# Swapping residues in a nanobody against PhnF

The target is PhnF, a GntR-family transcriptional regulator of the phosphonate C-P lyase system, from the Terrabacteria group.

Target sequence: MYRRAPVPLYYQLKELIRDKIRSGEWAEGMRLPSERELCEQYGVSRMTVRQSITDLVHEGLLYREQGRGTFVRRARINQQLDRLTSFTEDMLNRGQTPNARVLSAGMCEADSMVAERLQLPPGQEVFRLYRLRTSDGEPLALELTHIYFPGCERLLEEDLEHNSLYVLLETKYGIALVEALQEVEAGLAGKEEANLLRISPGSPVLLTRRTTYTDHGHPVEYAVSTYRGDRYTFCTRLTREWR

Starting nanobody, numbered sequentially along the chain: QVQLVESGGGLVQAGGSLRLSCAASGNFRHINAMGWYRQTPGSQRELVATIIYNYNGNAGNTNYVDSVKGRFTISGDNAKNTVYLQMSSLKPEDTAVYYCNLVAIVVGRPSYQRYWGQGTQVTVSS

Folding the sequences together gives this model.
Amino acid sequence: MYRRAPVPLYYQLKELIRDKIRSGEWAEGMRLPSERELCEQYGVSRMTVRQSITDLVHEGLLYREQGRGTFVRRARINQQLDRLTSFTEDMLNRGQTPNARVLSAGMCEADSMVAERLQLPPGQEVFRLYRLRTSDGEPLALELTHIYFPGCERLLEEDLEHNSLYVLLETKYGIALVEALQEVEAGLAGKEEANLLRISPGSPVLLTRRTTYTDHGHPVEYAVSTYRGDRYTFCTRLTREWR
Amino acid sequence: QVQLVESGGGLVQAGGSLRLSCAASGNFRHINAMGWYRQTPGSQRELVATIIYNYNGNAGNTNYVDSVKGRFTISGDNAKNTVYLQMSSLKPEDTAVYYCNLVAIVVGRPSYQRYWGQGTQVTVSS
């Protein structure tokens, strides 16, 4: 920090913090030193620290979490829409450790929407699974999954917190997953969703509805998922056909 | 650059034992499952046994086709990316080509892929 530079101290501190983030000295998701610690470390006023932090929050490099401090914002995950992949595959491919917390699991009667999407008679019993999905301990998505195939009740015996559902279906149950229809829409986090995802109520979310089909063309999975809007960008490569 | 090297097949009398081994090499981000399938002429490959690994790389579940339960045991050595199939009380019906199977995410691929060995013949004489 150069106290005699023609540039204000808050701008100098802001640039120092930015450089630490860019260099990786301060990793994504890291909690910053407290305002007091920053004042001591850099010899600047509390007002200077607050202005620098507020500017960086506005720029999207930092975020505040009330009662927990200020954090380096994680980059958004580029979710490819042109391939059928699971949350597990996406996180492992990024070098992260996927996990899940099972919020509920059981057999239930399919409601009209689930029965329609899975092409089942009204009232058919299906396996219902509600999970909080995490990557490196960060909550990213809520998944509500309905599954039907003869014998699907055996899924109650599986460790669905530490195992990939798709790998289990393919390797243990012999169900090949070959394509899906996925719809994506904007939404706002409700109170319970926000608490589970560690975001504010009313925060933007990306809602997906996925119907996944077997190699015989039968729907086997209907999943409704809520992704943090601050952590996901859905991407696809588009090609213009030229004649 | 994924390779599966199988060994341990051969000819054995009914009631005998064999141990199959399969070592995987490649640049893996994660090994999701390893196991054994078998195939007789004119049939589709059938599952024999698998190990499914948790997200943390720990062995989670082992699975067997009913016809081999109690006779075959699958095990793994995660440090060597190797799976073994201990086959005991062998029957003529177990005669088949046995294929090692790997489900893994490799560096540079967006999703897990399924890989197969070249197969090793197991022949059980009466």

Every structure and every verdict on binding here comes from computation rather than experiment.

## Step 1

Is the p.Ser111Ala/p.Tyr112Lys variant predicted to hold the target more tightly? Seemingly not; its grip loosens greatly, and the starting design remains the incumbent. In CDR3, Ser111 only grazes the target, while Tyr112 packs against target Glu89, Val167 and Glu170 and hydrogen-bonds to both glutamates. Lysine might seem suited to those acids, but the variant has no reliable pose, and either swap could be responsible.

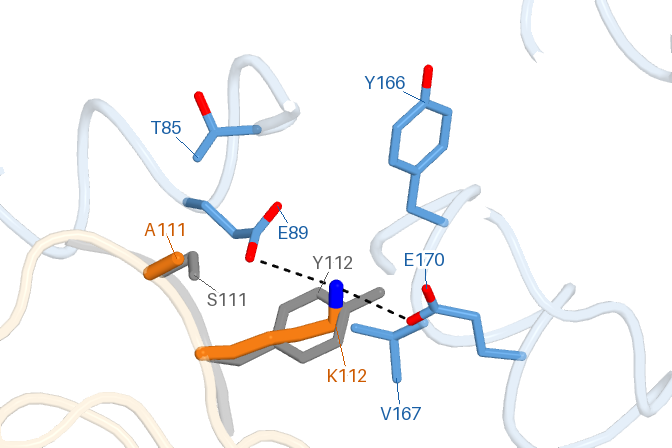
The p.Ser111Ala/p.Tyr112Lys swaps near target Thr85, Glu89, Val167 and Glu170, with old side chains gray, new ones orange and target residues blue. In every panel, a dashed line is a polar contact in that particular model; a bond that most other predictions lack is treated as absent in the text.

## Step 2

Is p.Tyr55Trp likely to harm binding? Yes, it is predicted to be harmful, and is dropped. Tyr55, in CDR2, nestles among target Thr88, Pro98, Asn99 and His162 through Ser164, hydrogen-bonding to Thr88 and Arg133. Tryptophan is larger and lacks the hydroxyl, which may spoil the fit, though no dependable pose emerges to confirm this.

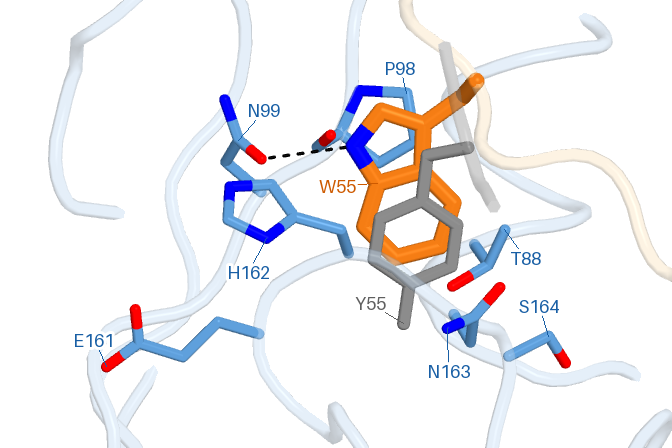
The p.Tyr55Trp swap among target Thr88, Pro98, Asn99 and His162.

## Step 3

Does p.Ser111Asn sacrifice predicted binding strength? No, strength improves greatly, making this the incumbent. Serine merely brushes target Thr85 and Glu89. Asparagine packs against Glu89 and hydrogen-bonds to it and to the target's Leu84 backbone. A slightly larger polar side chain probably fills this spot better, although some CDR2 contacts lapse.

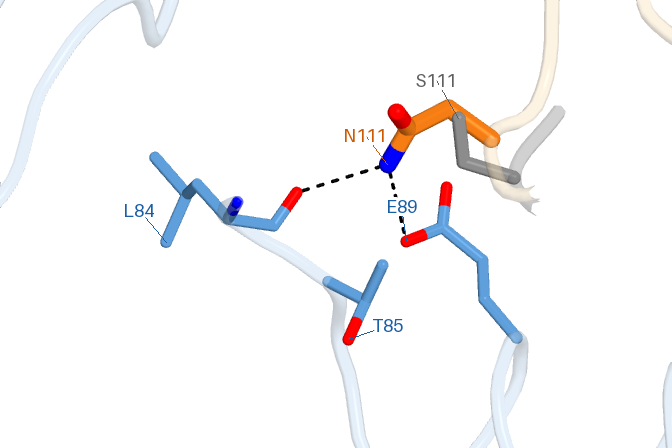
The p.Ser111Asn swap beside target Leu84, Thr85 and Glu89.

## Step 4

Is this binder improved by p.His30Tyr/p.Thr50Leu? It appears so in the model, and both swaps carry forward. In CDR1, tyrosine rests on target Leu92 just as histidine does. In CDR2, Thr50 has no lasting contact, whereas leucine reaches target Thr171, and nearby Ile52 gains packing on target Asn163 and Leu168. Extra nonpolar contact may help, but neither swap is tested alone.

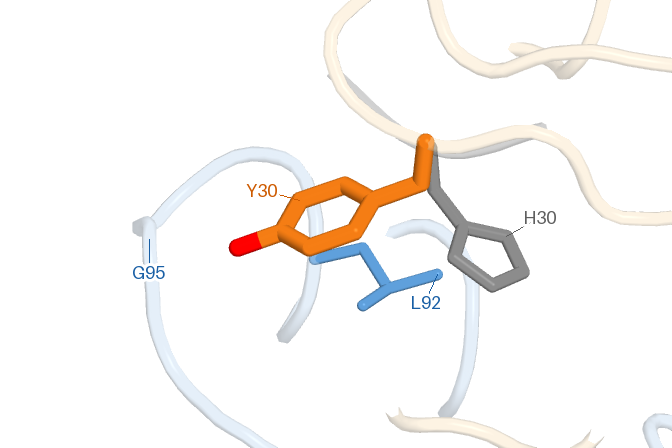
The p.His30Tyr swap near target Leu92 and Gly95.

## Step 5

How would p.Tyr53Ala/p.Tyr112Asn change engagement with the target? It strengthens predicted engagement, giving a new incumbent. Tyr53, in CDR2, only skims target His162 and Asn163, while alanine hydrogen-bonds to Asn163 through its backbone. Asn112 gives up tyrosine's packing on target Glu89 and Val167, but keeps the backbone bond to Glu89 and adds a side-chain one. Both rings seem dispensable, though the credit cannot be divided.

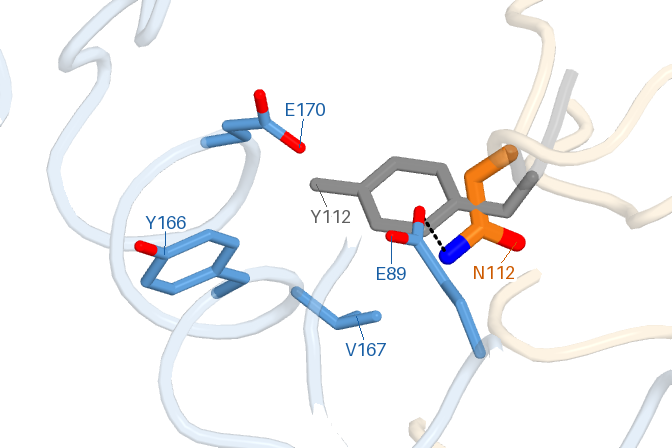
The p.Tyr112Asn swap near target Glu89, Val167 and Glu170.

## Step 6

Should the p.Arg29Thr/p.Tyr55Trp variant hold on more tightly? Seemingly not; its modelled grip loosens, so the incumbent stays. Threonine loses the packing of CDR1's Arg29 on target Asn93. Trp55 keeps tyrosine's contacts and adds target Thr97, but the binder's Asn111 loses its bond to target Leu84. Together with step 2, this suggests that a larger ring at 55 is no advantage.

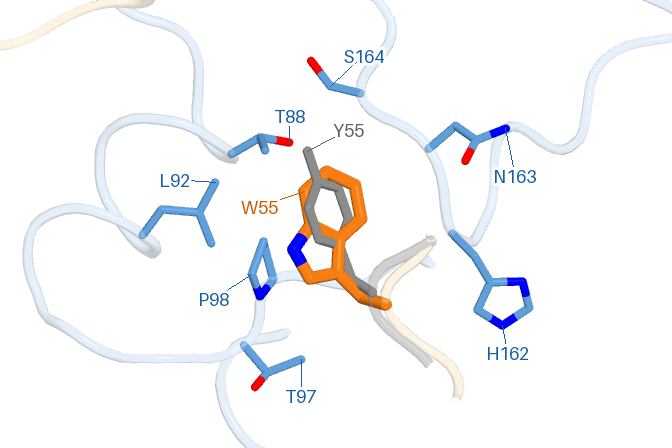
The p.Tyr55Trp swap among target Thr88, Leu92, Thr97, Pro98 and His162.

## Step 7

Is p.Tyr55His/p.Arg114Leu likely to harm binding? Yes, harm is predicted, and neither swap is kept. The smaller His55 still touches target Leu92 and Pro98 and bonds to the His162 backbone, but loses packing on Thr88 and His162 through Ser164. In CDR3, leucine cannot replace the hydrogen bond from Arg114 to the target's Glu170 backbone. Either loss could matter.

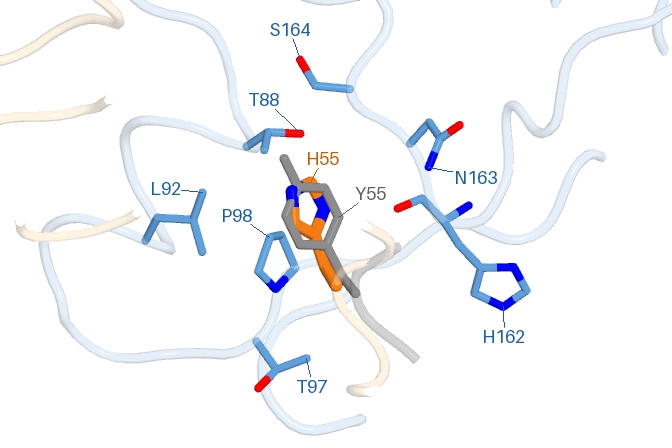
The p.Tyr55His swap among target Thr88, Leu92, Pro98 and His162.

## Step 8

Does p.Tyr30Leu/p.Ile52Pro sacrifice binding strength? Yes, predicted strength falls sharply, and the incumbent stands. Tyr30 lies against target Leu92 and Ile52 against target Asn163, but the variant cannot be placed with confidence. Proline restricts the backbone and removes a hydrogen-bond donor, so it may distort CDR2. Losing the ring at 30 could also contribute.

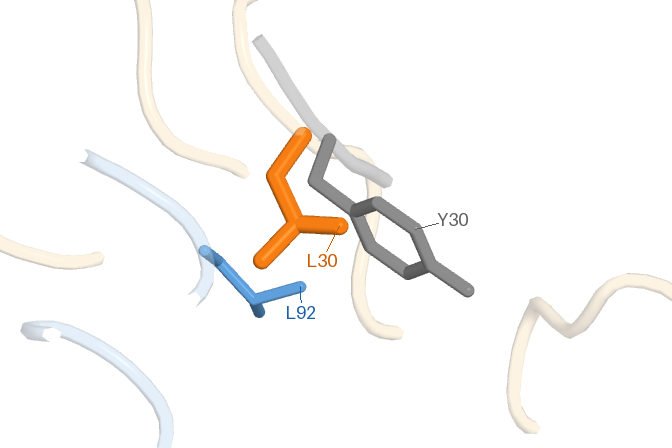
The p.Tyr30Leu swap near target Leu92, with the variant overlaid on the earlier design's pose.

## Step 9

Is this binder improved by p.Ile105Lys? It appears not; predicted binding worsens greatly, and the swap is discarded. Ile105, in CDR3, packs against Glu89 and Leu92 on a target helix. Lysine abandons both and just grazes Asn93, while the binder's Tyr55 loses packing on target His162 through Ser164. Despite the nearby acid, this position apparently needs a compact hydrophobic group more than a positive charge.

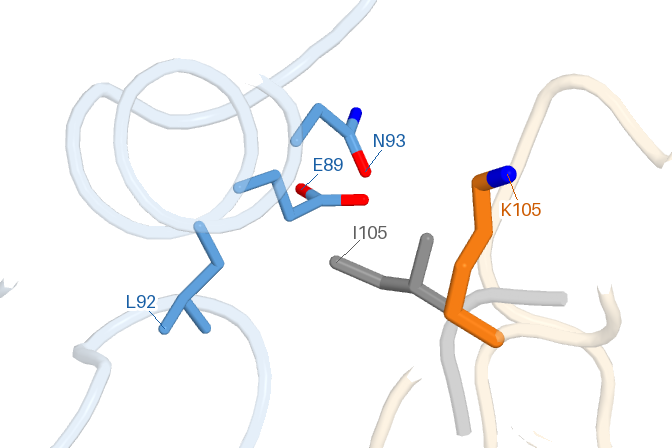
The p.Ile105Lys swap beside target Glu89, Leu92 and Asn93.

## Step 10

How would p.Arg29Gln/p.Arg109Tyr change engagement? It leaves predicted engagement about the same, so the incumbent remains. Gln29 gives up arginine's packing on target Asn93, and CDR3 position 109 only skims Asn93 with either side chain. Both arginines are probably peripheral, which points to tryptophan as the likelier cause in step 6.

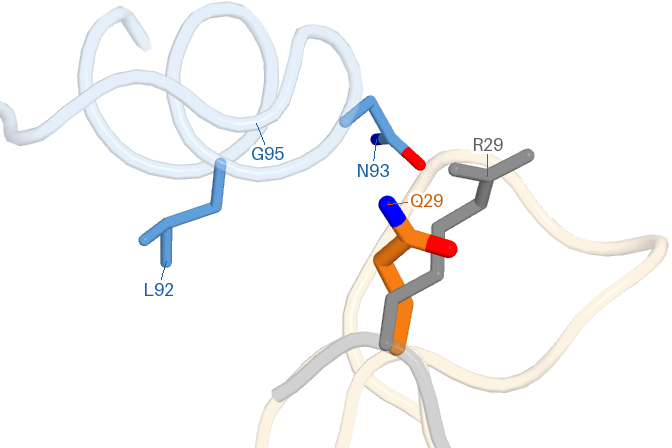
The p.Arg29Gln swap near target Leu92, Asn93 and Gly95.

## Step 11

Is the p.Tyr55Phe/p.Ile105Trp variant expected to hold on more tightly? Seemingly not; its grip loosens greatly, and it is set aside. Phe55 lacks the hydroxyl yet keeps all of tyrosine's contacts except target Ser164. Trp105 stays on target Glu89 but trades Leu92 for Asn93, and the binder's Pro110 and Asn111 each lose a hydrogen bond. Bulk at 105 may displace CDR3, though the swap at 55 cannot be cleared.

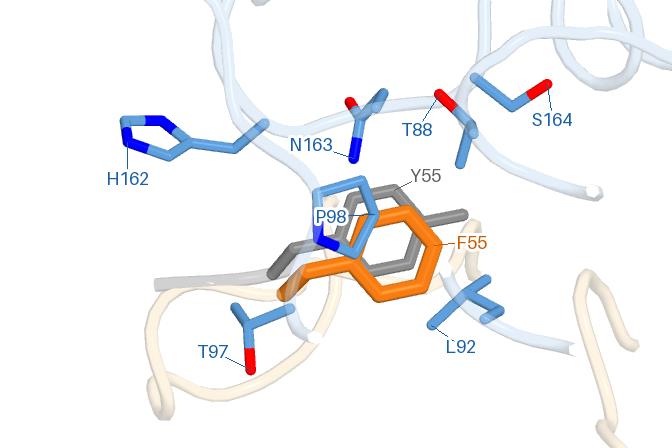
The p.Tyr55Phe swap among target Thr88, Leu92, Pro98 and Ser164.

## Step 12

Is p.Asn111Thr likely to harm binding? No, it is predicted to be neutral, and asparagine stays. Threonine gives up the hydrogen bond to the target's Leu84 backbone and packs on Thr85 and Glu89 instead. That bond therefore seems replaceable, provided a modest polar side chain still sits snugly against the target.

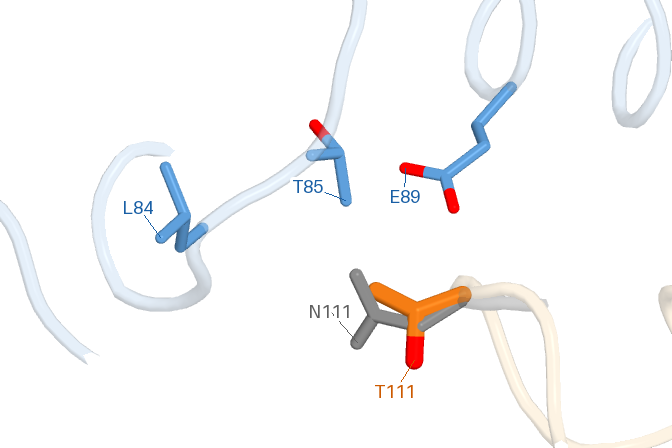
The p.Asn111Thr swap beside target Leu84, Thr85 and Glu89.

## Step 13

Does p.Val103Leu sacrifice binding strength? No, predicted strength is roughly preserved, and the incumbent is retained. Val103, in CDR3, hardly reaches target Thr171, whereas the longer leucine packs on both Val167 and Thr171. Elsewhere, the binder's Ile52 loses target Asn163 and its Asn111 loses target Leu84, so gains and losses may cancel.

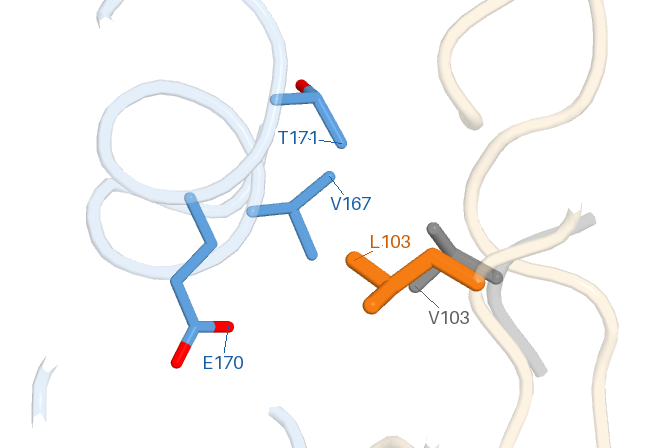
The p.Val103Leu swap near target Val167, Glu170 and Thr171.

## Step 14

Is this binder improved by p.Asn32Asp/p.Ala53Thr? It appears not; modelled binding worsens greatly, and both swaps are dropped. The contacts do not explain why: CDR1 position 32 still packs on target Val167, and position 53 keeps its backbone bond to target Asn163. Burying a charge against valine could be costly, as could a branched side chain at 53.

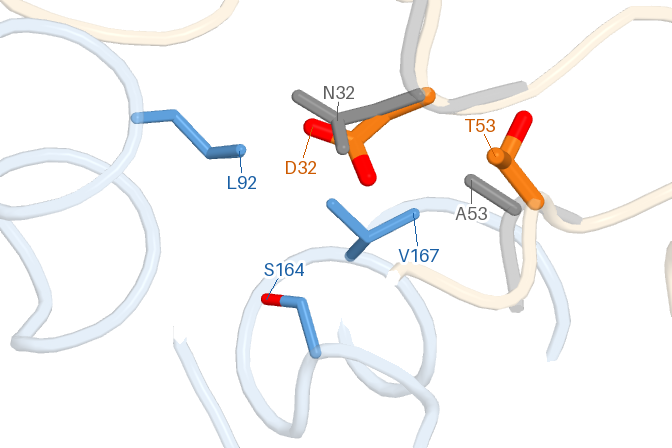
The p.Asn32Asp/p.Ala53Thr swaps near target Leu92, Ser164 and Val167.

## Step 15

How would p.Asn56Tyr/p.Asn111His change engagement? It greatly weakens predicted engagement, leaving the incumbent in place. In CDR2, Tyr56 keeps asparagine's packing on target His162 and adds a hydrogen bond to Asn99. His111 loses the bond to target Leu84 and, unlike threonine, makes only glancing contacts in return. Its ring may fit poorly, though the tyrosine could share the blame.

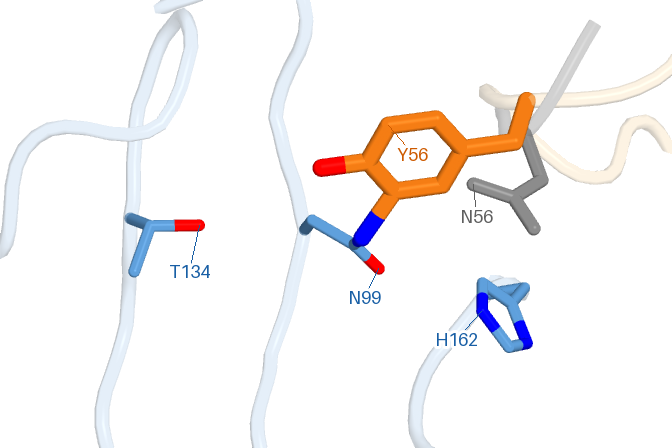
The p.Asn56Tyr swap near target Asn99, Thr134 and His162.

## The resulting design

The best design comes from step 5 and carries p.His30Tyr/p.Thr50Leu/p.Tyr53Ala/p.Ser111Asn/p.Tyr112Asn. It has a confidently modelled interface and is predicted to bind far better than the start.

Final sequence: QVQLVESGGGLVQAGGSLRLSCAASGNFRYINAMGWYRQTPGSQRELVALIIANYNGNAGNTNYVDSVKGRFTISGDNAKNTVYLQMSSLKPEDTAVYYCNLVAIVVGRPNNQRYWGQGTQVTVSS

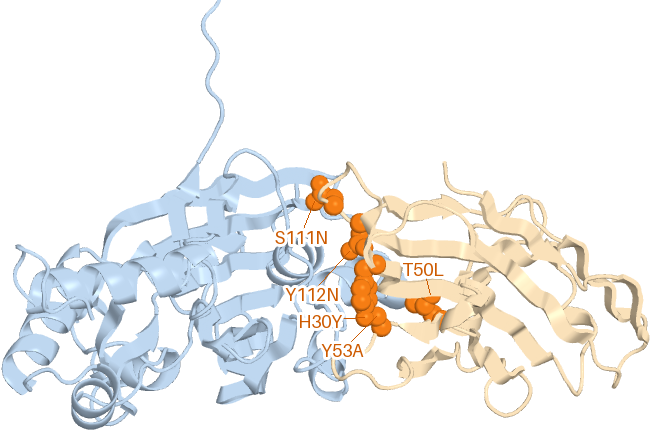
The whole final complex, with the target pale blue, the binder pale orange and side chains that differ from the start as orange spheres.

## What the predictions favor

The predictions favor a binder built around two side chains: Tyr55, wedged among target Thr88, Leu92, Pro98 and the loop from His162 to Ser164, and the compact, hydrophobic Ile105 against target Glu89 and Leu92. Every variant that replaces either does worse.

Near target Leu84, Thr85 and Glu89, they favor modest, uncharged polar residues: asparagine or threonine at binder position 111 and, less certainly, asparagine at 112. Paired swaps also support Tyr30 on target Leu92, Leu50 on target Thr171 and a small Ala53 whose backbone bonds to target Asn163. Binder positions 29, 103 and 109 appear to tolerate some change.

The clearest things to avoid are tryptophan at binder position 55 and lysine at 105. Pro52, Asp32, Trp105, His111 and Lys112 in the binder are also suspect, although each appears only alongside another swap.